Target, an ArsR-type helix-turn-helix domain protein from bacteria: MTEFDEEDRADALFHALADRTRRDIMRRVLAGEYSVSALAAKYDMSFAAVQKHVAVLQKAGLLTKRRDGREQLASGDVTAVRSVASMLTELEQVWRGRIARIDELLASDPTSHTEPKE

Starting minibinder, 67 residues: MSESESEELEVMMEELQSIKKDFKKYLKKENSKSDSSEKKRDKKKMLVIFIALAEFLLDILEIMLNN

Modelled complex:
Amino acid sequence: MTEFDEEDRADALFHALADRTRRDIMRRVLAGEYSVSALAAKYDMSFAAVQKHVAVLQKAGLLTKRRDGREQLASGDVTAVRSVASMLTELEQVWRGRIARIDELLASDPTSHTEPKE
Amino acid sequence: MSESESEELEVMMEELQSIKKDFKKYLKKENSKSDSSEKKRDKKKMLVIFIALAEFLLDILEIMLNN
């Protein structure tokens, strides 16, 4: 359960933050609360397009909304920021190990099937 | 903010700057290879995104520190 949930969460976080507009939205909502209409006014795109970006961030757990009267207020989840930082640390370690190991193996050994596939 | 929390954020920023430097180095290696396979293009694209994510996190941590 835990390992499957971690992979799904990491995929959702990466997908949500791969987009430049969604990263910019996160910069704003981690610095303060914004109504969805106030966010939409910041971008040169339709209100519906901004709402879709907000929905992706919310589904990934990076952003929460709360109702304040007739408004929906968006704010960023700081704990999710730490999760993304941990994900990048792990990815860098994997990349460093894979690139160094593969380059050494290819230079001295024509076979590259010493590690099992997972 | 407590002194312990501020120190934690600064350590995280240093780690992210190191990670960003490493991803840039990995991207430079990928750009120097004469390999045009679809997997290599995807690999370069992911590295570009990882660098952008590291920069994004550094921006956020700076905001949290200068609050």
């Amino acid at each position: 359960m835990t390992e499957f949930d971690e992979e799904d969460r990491a995929d959702a976080l990466f997908h949500a933050l791969a987009d430049r507009t969604r990263r910019d939205i996160m910069r704003r909502v981690l610095a303060g609360e914004y109504s969805v209409s106030a966010l939409a006014a910041k971008y040169d795109m339709s209100f519906a397009a901004v709402q879709k970006h907000v929905a992706v961030l919310q589904k990934a757990g990076l952003l929460t909304k709360r109702r304040d009267g007739r408004e929906q207020l968006a704010s960023g989840d700081v704990t999710a920021v730490r999760s993304v930082a941990s994900m990048l640390t792990e990815l860098e370690q994997v990349w460093r190990g894979r690139i160094a190991r593969i380059d050494e193996l290819l230079a001295s050994d024509p076979t590259s099937h010493t590690e099992p596939k997972e | 903010m407590s002194e312990s929390e501020s120190e934690e954020l600064e350590v995280m920023m240093e780690e992210l700057q190191s990670i960003k430097k490493d991803f840039k180095k990995y991207l430079k290696k990928e750009n120097s290879k004469s390999d045009s396979s679809e997997k290599k293009r995807d690999k370069k694209k992911m590295l570009v995104i990882f660098i952008a994510l590291a920069e994004f996190l550094l921006d956020i941590l700076e905001i949290m520190l200068n609050n």

The site is a largely hydrophobic, helical surface. The binder's first helix lies along target T89, E92 and W95. Its second crosses target F14, L17, V84 and L88 and reaches R23 and R27. Every structure and binding effect described here is computed, so however plausible, none is a measurement.

## Step 1

L47→I/L53→I/F56→W is predicted to be strongly favorable. Binder W56 keeps the phenylalanine's contacts with target L17, R23, M26 and R27, and adds a hydrogen bond to the R23 backbone, something a phenyl ring cannot offer. I53 retains its predecessor's partners, while I47 loses target W95. The new bond may explain the gain, though it is not tested alone. All three mutations are carried forward.

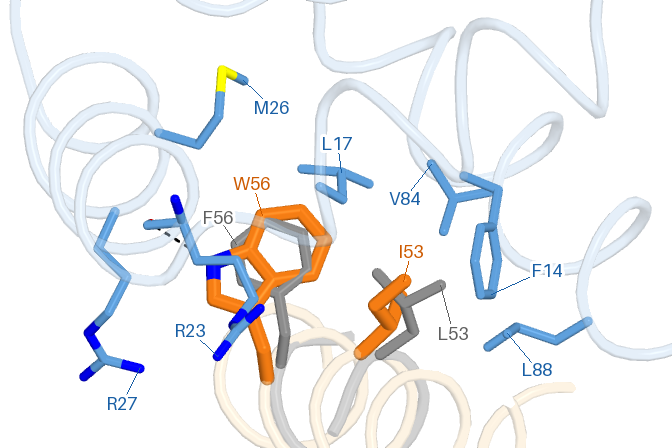
F56→W and L53→I near target L17, R23 and L88, with old side chains gray, new ones orange and target residues blue. Throughout, dashed lines are the polar contacts of just the one model drawn; the description keeps to bonds found in a majority of the models.

## Step 2

With M12→P/I53→F/L61→F, the modelled complex seems far more loosely bound, and no reliable placement emerges. The original residues touched target A85, the F14/L17/L88 patch and V81, respectively. Proline could disrupt the first helix, or the added rings could crowd the interface. The set is dropped.

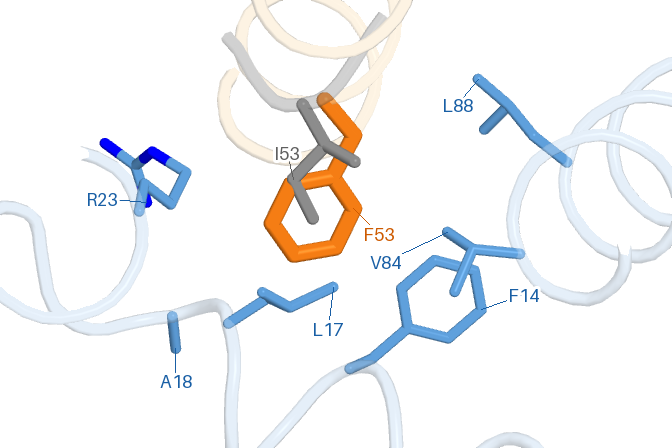
I53→F beside target F14, L17 and L88.

## Step 3

Against the target, I19→N/D59→Y/L61→S makes for a worse predicted binder. Its N19 gains a hydrogen bond to target R96, but Y59 gives up the salt bridge to target R27, and S61 loses target V81. One new polar contact apparently does not cover these losses.

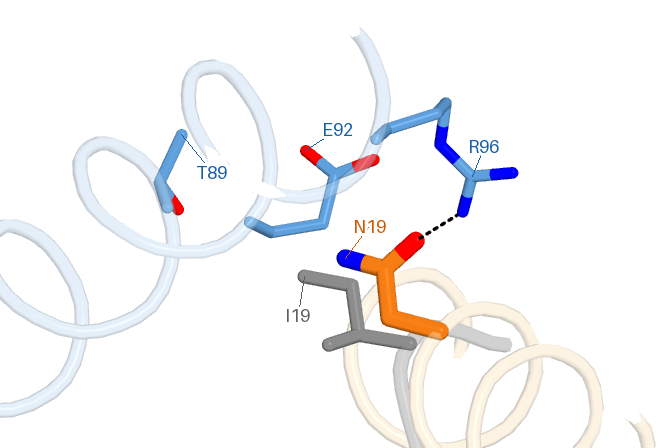
I19→N near target T89, E92 and R96.

## Step 4

The predicted affinity of F23→R/F50→Y/A52→P comes out far behind the best design so far. The two binder phenylalanines had covered target L88, L91, E92 and W95, and now the model cannot place the binder with confidence. Proline in mid-helix is a natural suspect, since it lacks the backbone hydrogen that helical bonding needs.

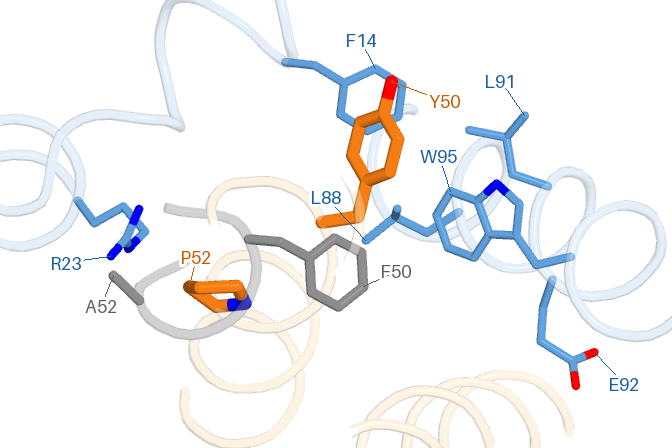
F50→Y and A52→P with target F14, R23, L88 and L91.

## Step 5

F23→Y/Y26→W/M64→F has essentially no predicted effect. Binder Y23 hydrogen-bonds to the backbone of target L88 but leaves W95, which binder W26 now touches. F64 reaches target L30. New contacts do not guarantee a better design, and these mutations are not kept.

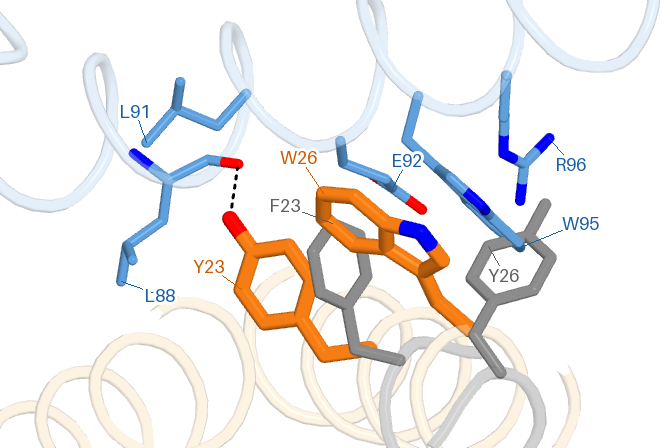
F23→Y and Y26→W near target L88, E92 and W95.

## Step 6

With F23→Q/M46→F/F50→Q, the computed complex seems about as tightly bound. Binder Q23 loses its hold on target E92 and W95. Meanwhile F46 settles against target F14 and L91, as does Q50, where methionine only grazed F14. The added ring may offset the two removed.

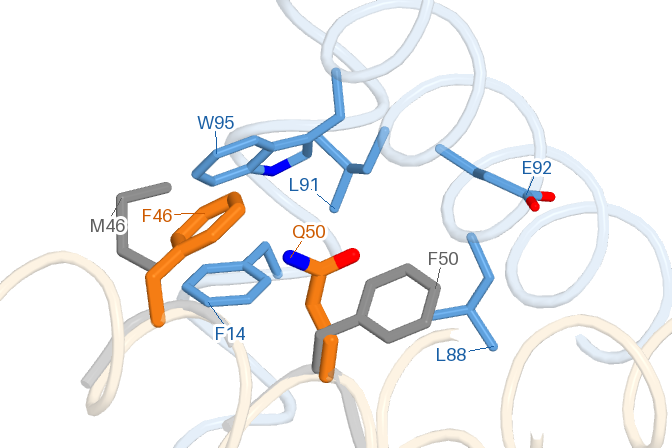
F50→Q and M46→F beside target F14 and L91.

## Step 7

M46→W/I63→M/N67→Q makes for a better binder in the prediction. Its W46 lays a broad ring against target F14 and H15, M63 just brushes target L30 and A31, and Q67 makes no lasting contact. Tryptophan is the likeliest contributor, although the whole binder also shifts, bringing its Y26 onto target W95. This becomes the best design so far.

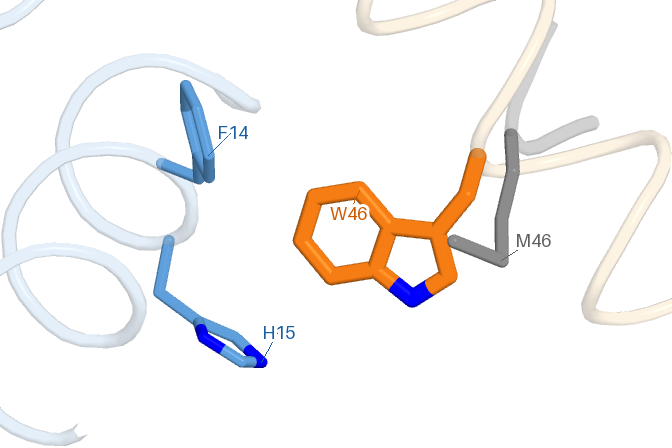
M46→W beside target F14 and H15.

## Step 8

The modelled affinity of F23→Y/L57→I/M64→I comes out behind. Binder Y23 leaves target L88 and L91 for W95, and I64 loses a faint contact with target V78. I57 adds target V81 to V84 and A85. Lost hydrophobic packing at position 23 could matter, but tyrosine there was tolerated in step 5, so the cause is uncertain.

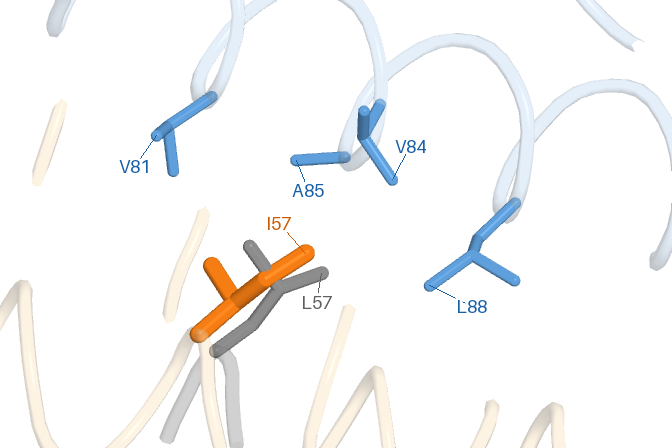
L57→I against target V81, V84 and A85.

## Step 9

Y26→Q/W46→F/D59→G is computed to be roughly neutral. Binder Q26 keeps only target W95, while F46 trades target H15 for L91 and W95 as the binder shifts. G59 forfeits the salt bridge to target R27, which therefore seems dispensable here. The best design so far stands.

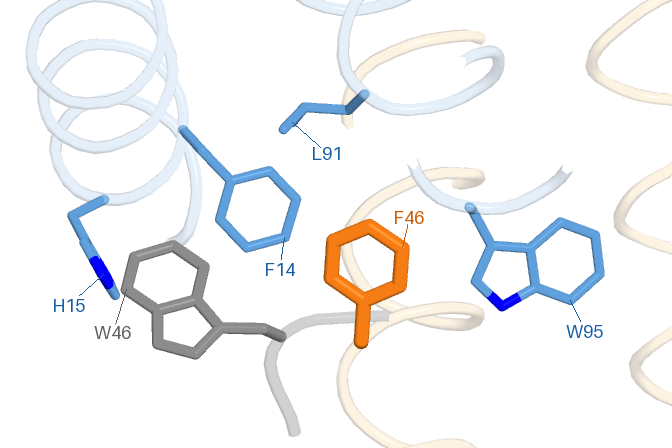
W46→F among target F14, H15, L91 and W95.

## Step 10

With D22→F/Y26→Q/F50→V, the predicted complex seems more tightly bound. Binder D22 paired with target R96 but sat close to the like charge of E92. Phenylalanine removes that repulsion and spreads over target E92, W95, R96 and I99, a surface where even the charged residues offer nonpolar stems. Q26 hydrogen-bonds to target W95.

The smaller V50 makes only light contact, and binder W46 moves onto target L91 and W95 as the arrangement shifts. F22 plausibly drives the gain, but all three mutations arrive together and are kept together.

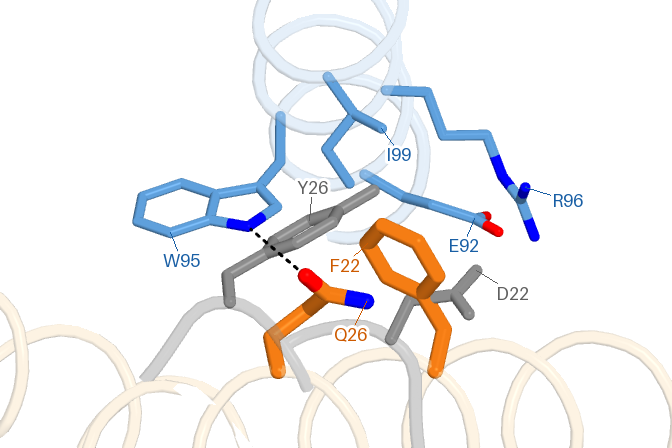
D22→F and Y26→Q along target E92, W95, R96 and I99.

## Step 11

K43→D/L57→F/I60→V leaves the binder about unchanged in predicted strength. Its D43 gains a salt bridge to target R98, though its K39 now lies near that same positive charge. F57 touches the same target residues as leucine, and the shorter V60 loses target R27. Gains and losses may cancel, and nothing is kept.

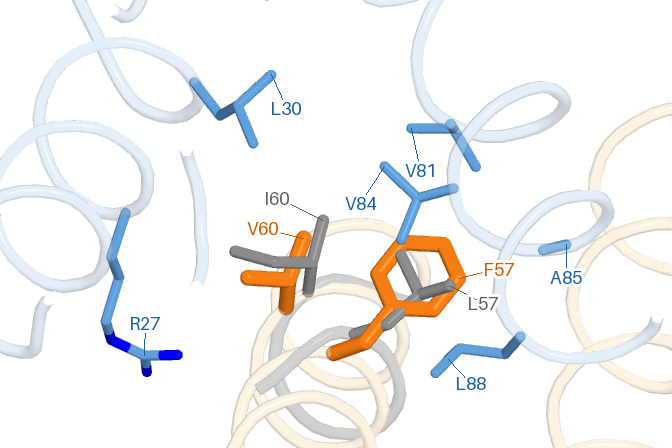
L57→F and I60→V near target R27, L30, V81 and V84.

## Step 12

In computed affinity, E8→R/I53→A/L57→Y falls far behind the best design so far. Binder R8 loses the salt bridge to target R82. A53 retains target F14 but no longer reaches L17, M87 or L88, probably leaving a hollow in the hydrophobic center. A hydrogen bond from Y57 to the backbone of target V81 does not rescue the set.

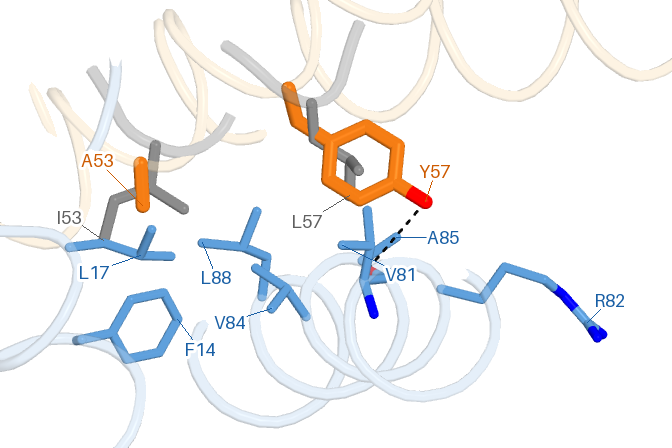
L57→Y and I53→A with target F14, L17, V81 and L88.

## Step 13

E15→R/K43→D/L57→F is predicted to be unfavorable. Binder D43 and F57 behave as in step 11, R15 barely reaches target T89, and binder M12 loses target R82. The comparison casts suspicion on R15, but position 60 also differs, and the contacts offer no clear explanation.

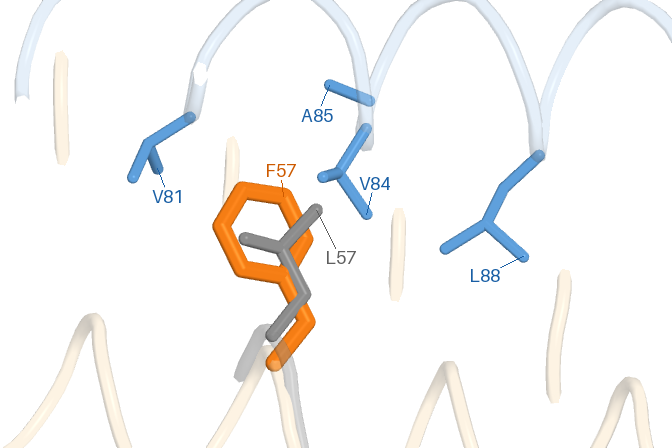
L57→F against target V81, V84 and A85.

## Step 14

With W46→Y/I49→T/D59→E, the modelled complex seems about as tightly bound. Every partner is preserved: binder Y46 covers target F14, L91 and W95, T49 meets target F14 and A18, and E59 pairs with target R27. These positions appear to accept such substitutes, which are not adopted.

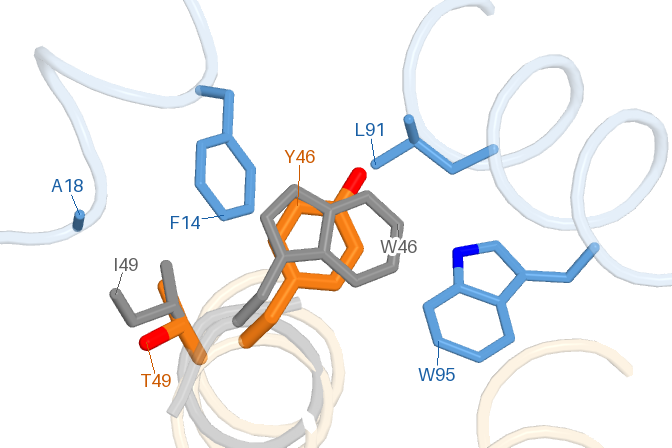
W46→Y and I49→T beside target F14, A18, L91 and W95.

## Step 15

F22→W/V50→A/L61→I makes for a binder with much the same predicted affinity. Its W22 covers the same four target residues as phenylalanine, A50 stays in light contact, and I61 rests on target V81. The larger ring finds no new partner, and the best design so far stays.

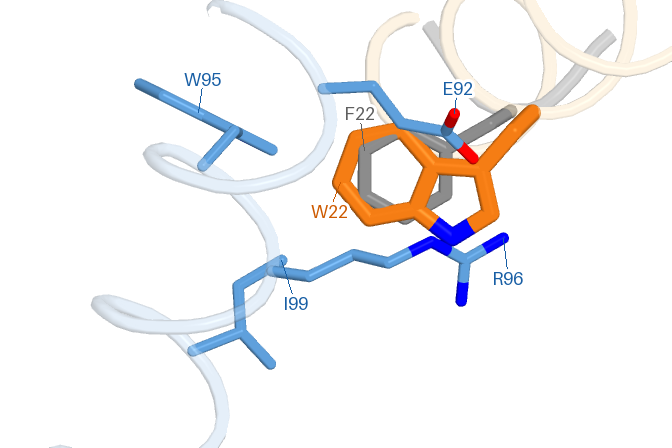
F22→W against target E92, W95, R96 and I99.

## Step 16

The predicted affinity of I19→H/A52→E/W56→Y comes out behind. Binder H19 adds hydrogen bonds to target T89 and E92, and E52 forms a salt bridge with target R23. Y56 preserves the backbone hydrogen bond but loses target L17 and M26, suggesting that tryptophan's hydrophobic reach is worth more than these polar additions.

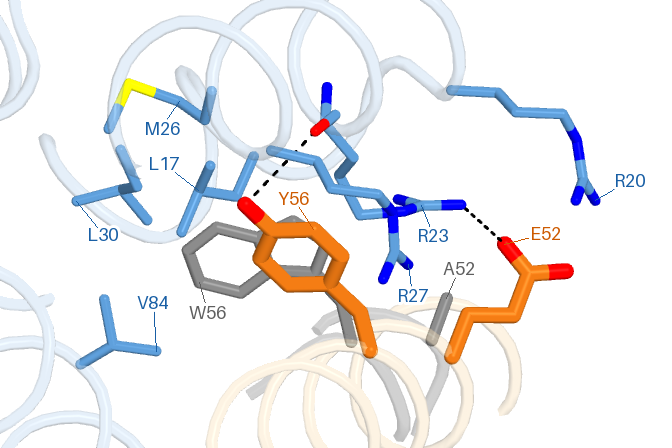
W56→Y and A52→E near target L17, R23, M26 and R27.

## Step 17

E8→Q/W56→Y/M64→V is strongly unfavorable in the model. Binder Y56 again misses target L17 and M26, and this time lacks the backbone hydrogen bond too. Q8 gives up the salt bridge to target R82, and V64 loses faint contacts with target V78 and V81. The losses probably compound.

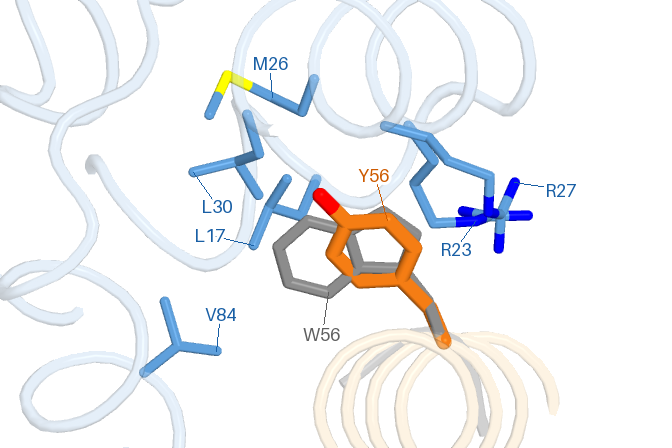
W56→Y beside target L17, R23, M26 and R27.

## What the target wants

The best design overall comes from step 10 and is predicted to bind far better than the start. It carries D22→F/Y26→Q/M46→W/L47→I/F50→V/L53→I/F56→W/I63→M/N67→Q.

Final sequence: MSESESEELEVMMEELQSIKKFFKKQLKKENSKSDSSEKKRDKKKWIVIVIAIAEWLLDILEMMLNQ

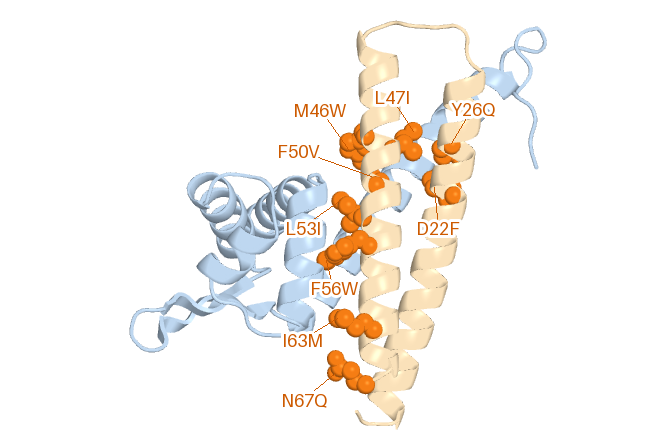
The final complex, with the target pale blue, the binder pale orange and side chains changed from the start as orange spheres.

Because mutations came in threes, preferences at single positions remain inferences. The predictions favor tryptophan at binder position 56, where it spans target L17 to R27 and hydrogen-bonds to the R23 backbone. They favor a medium aliphatic residue at 53, over target F14, L17 and L88, and leucine at 57, against target V81, V84 and A85. Aromatic rings suit 22 and 46, which both contact target W95, and with those present, 50 can be small.

At the edges, the models favor keeping hydrophobic I19 and an acid at 8 facing target R82, while the acid at 59 seems more negotiable. They disfavor designs with proline in either helix, a much smaller or larger residue at 53, or tyrosine at 56, and those that trade hydrophobic packing for extra polar contacts.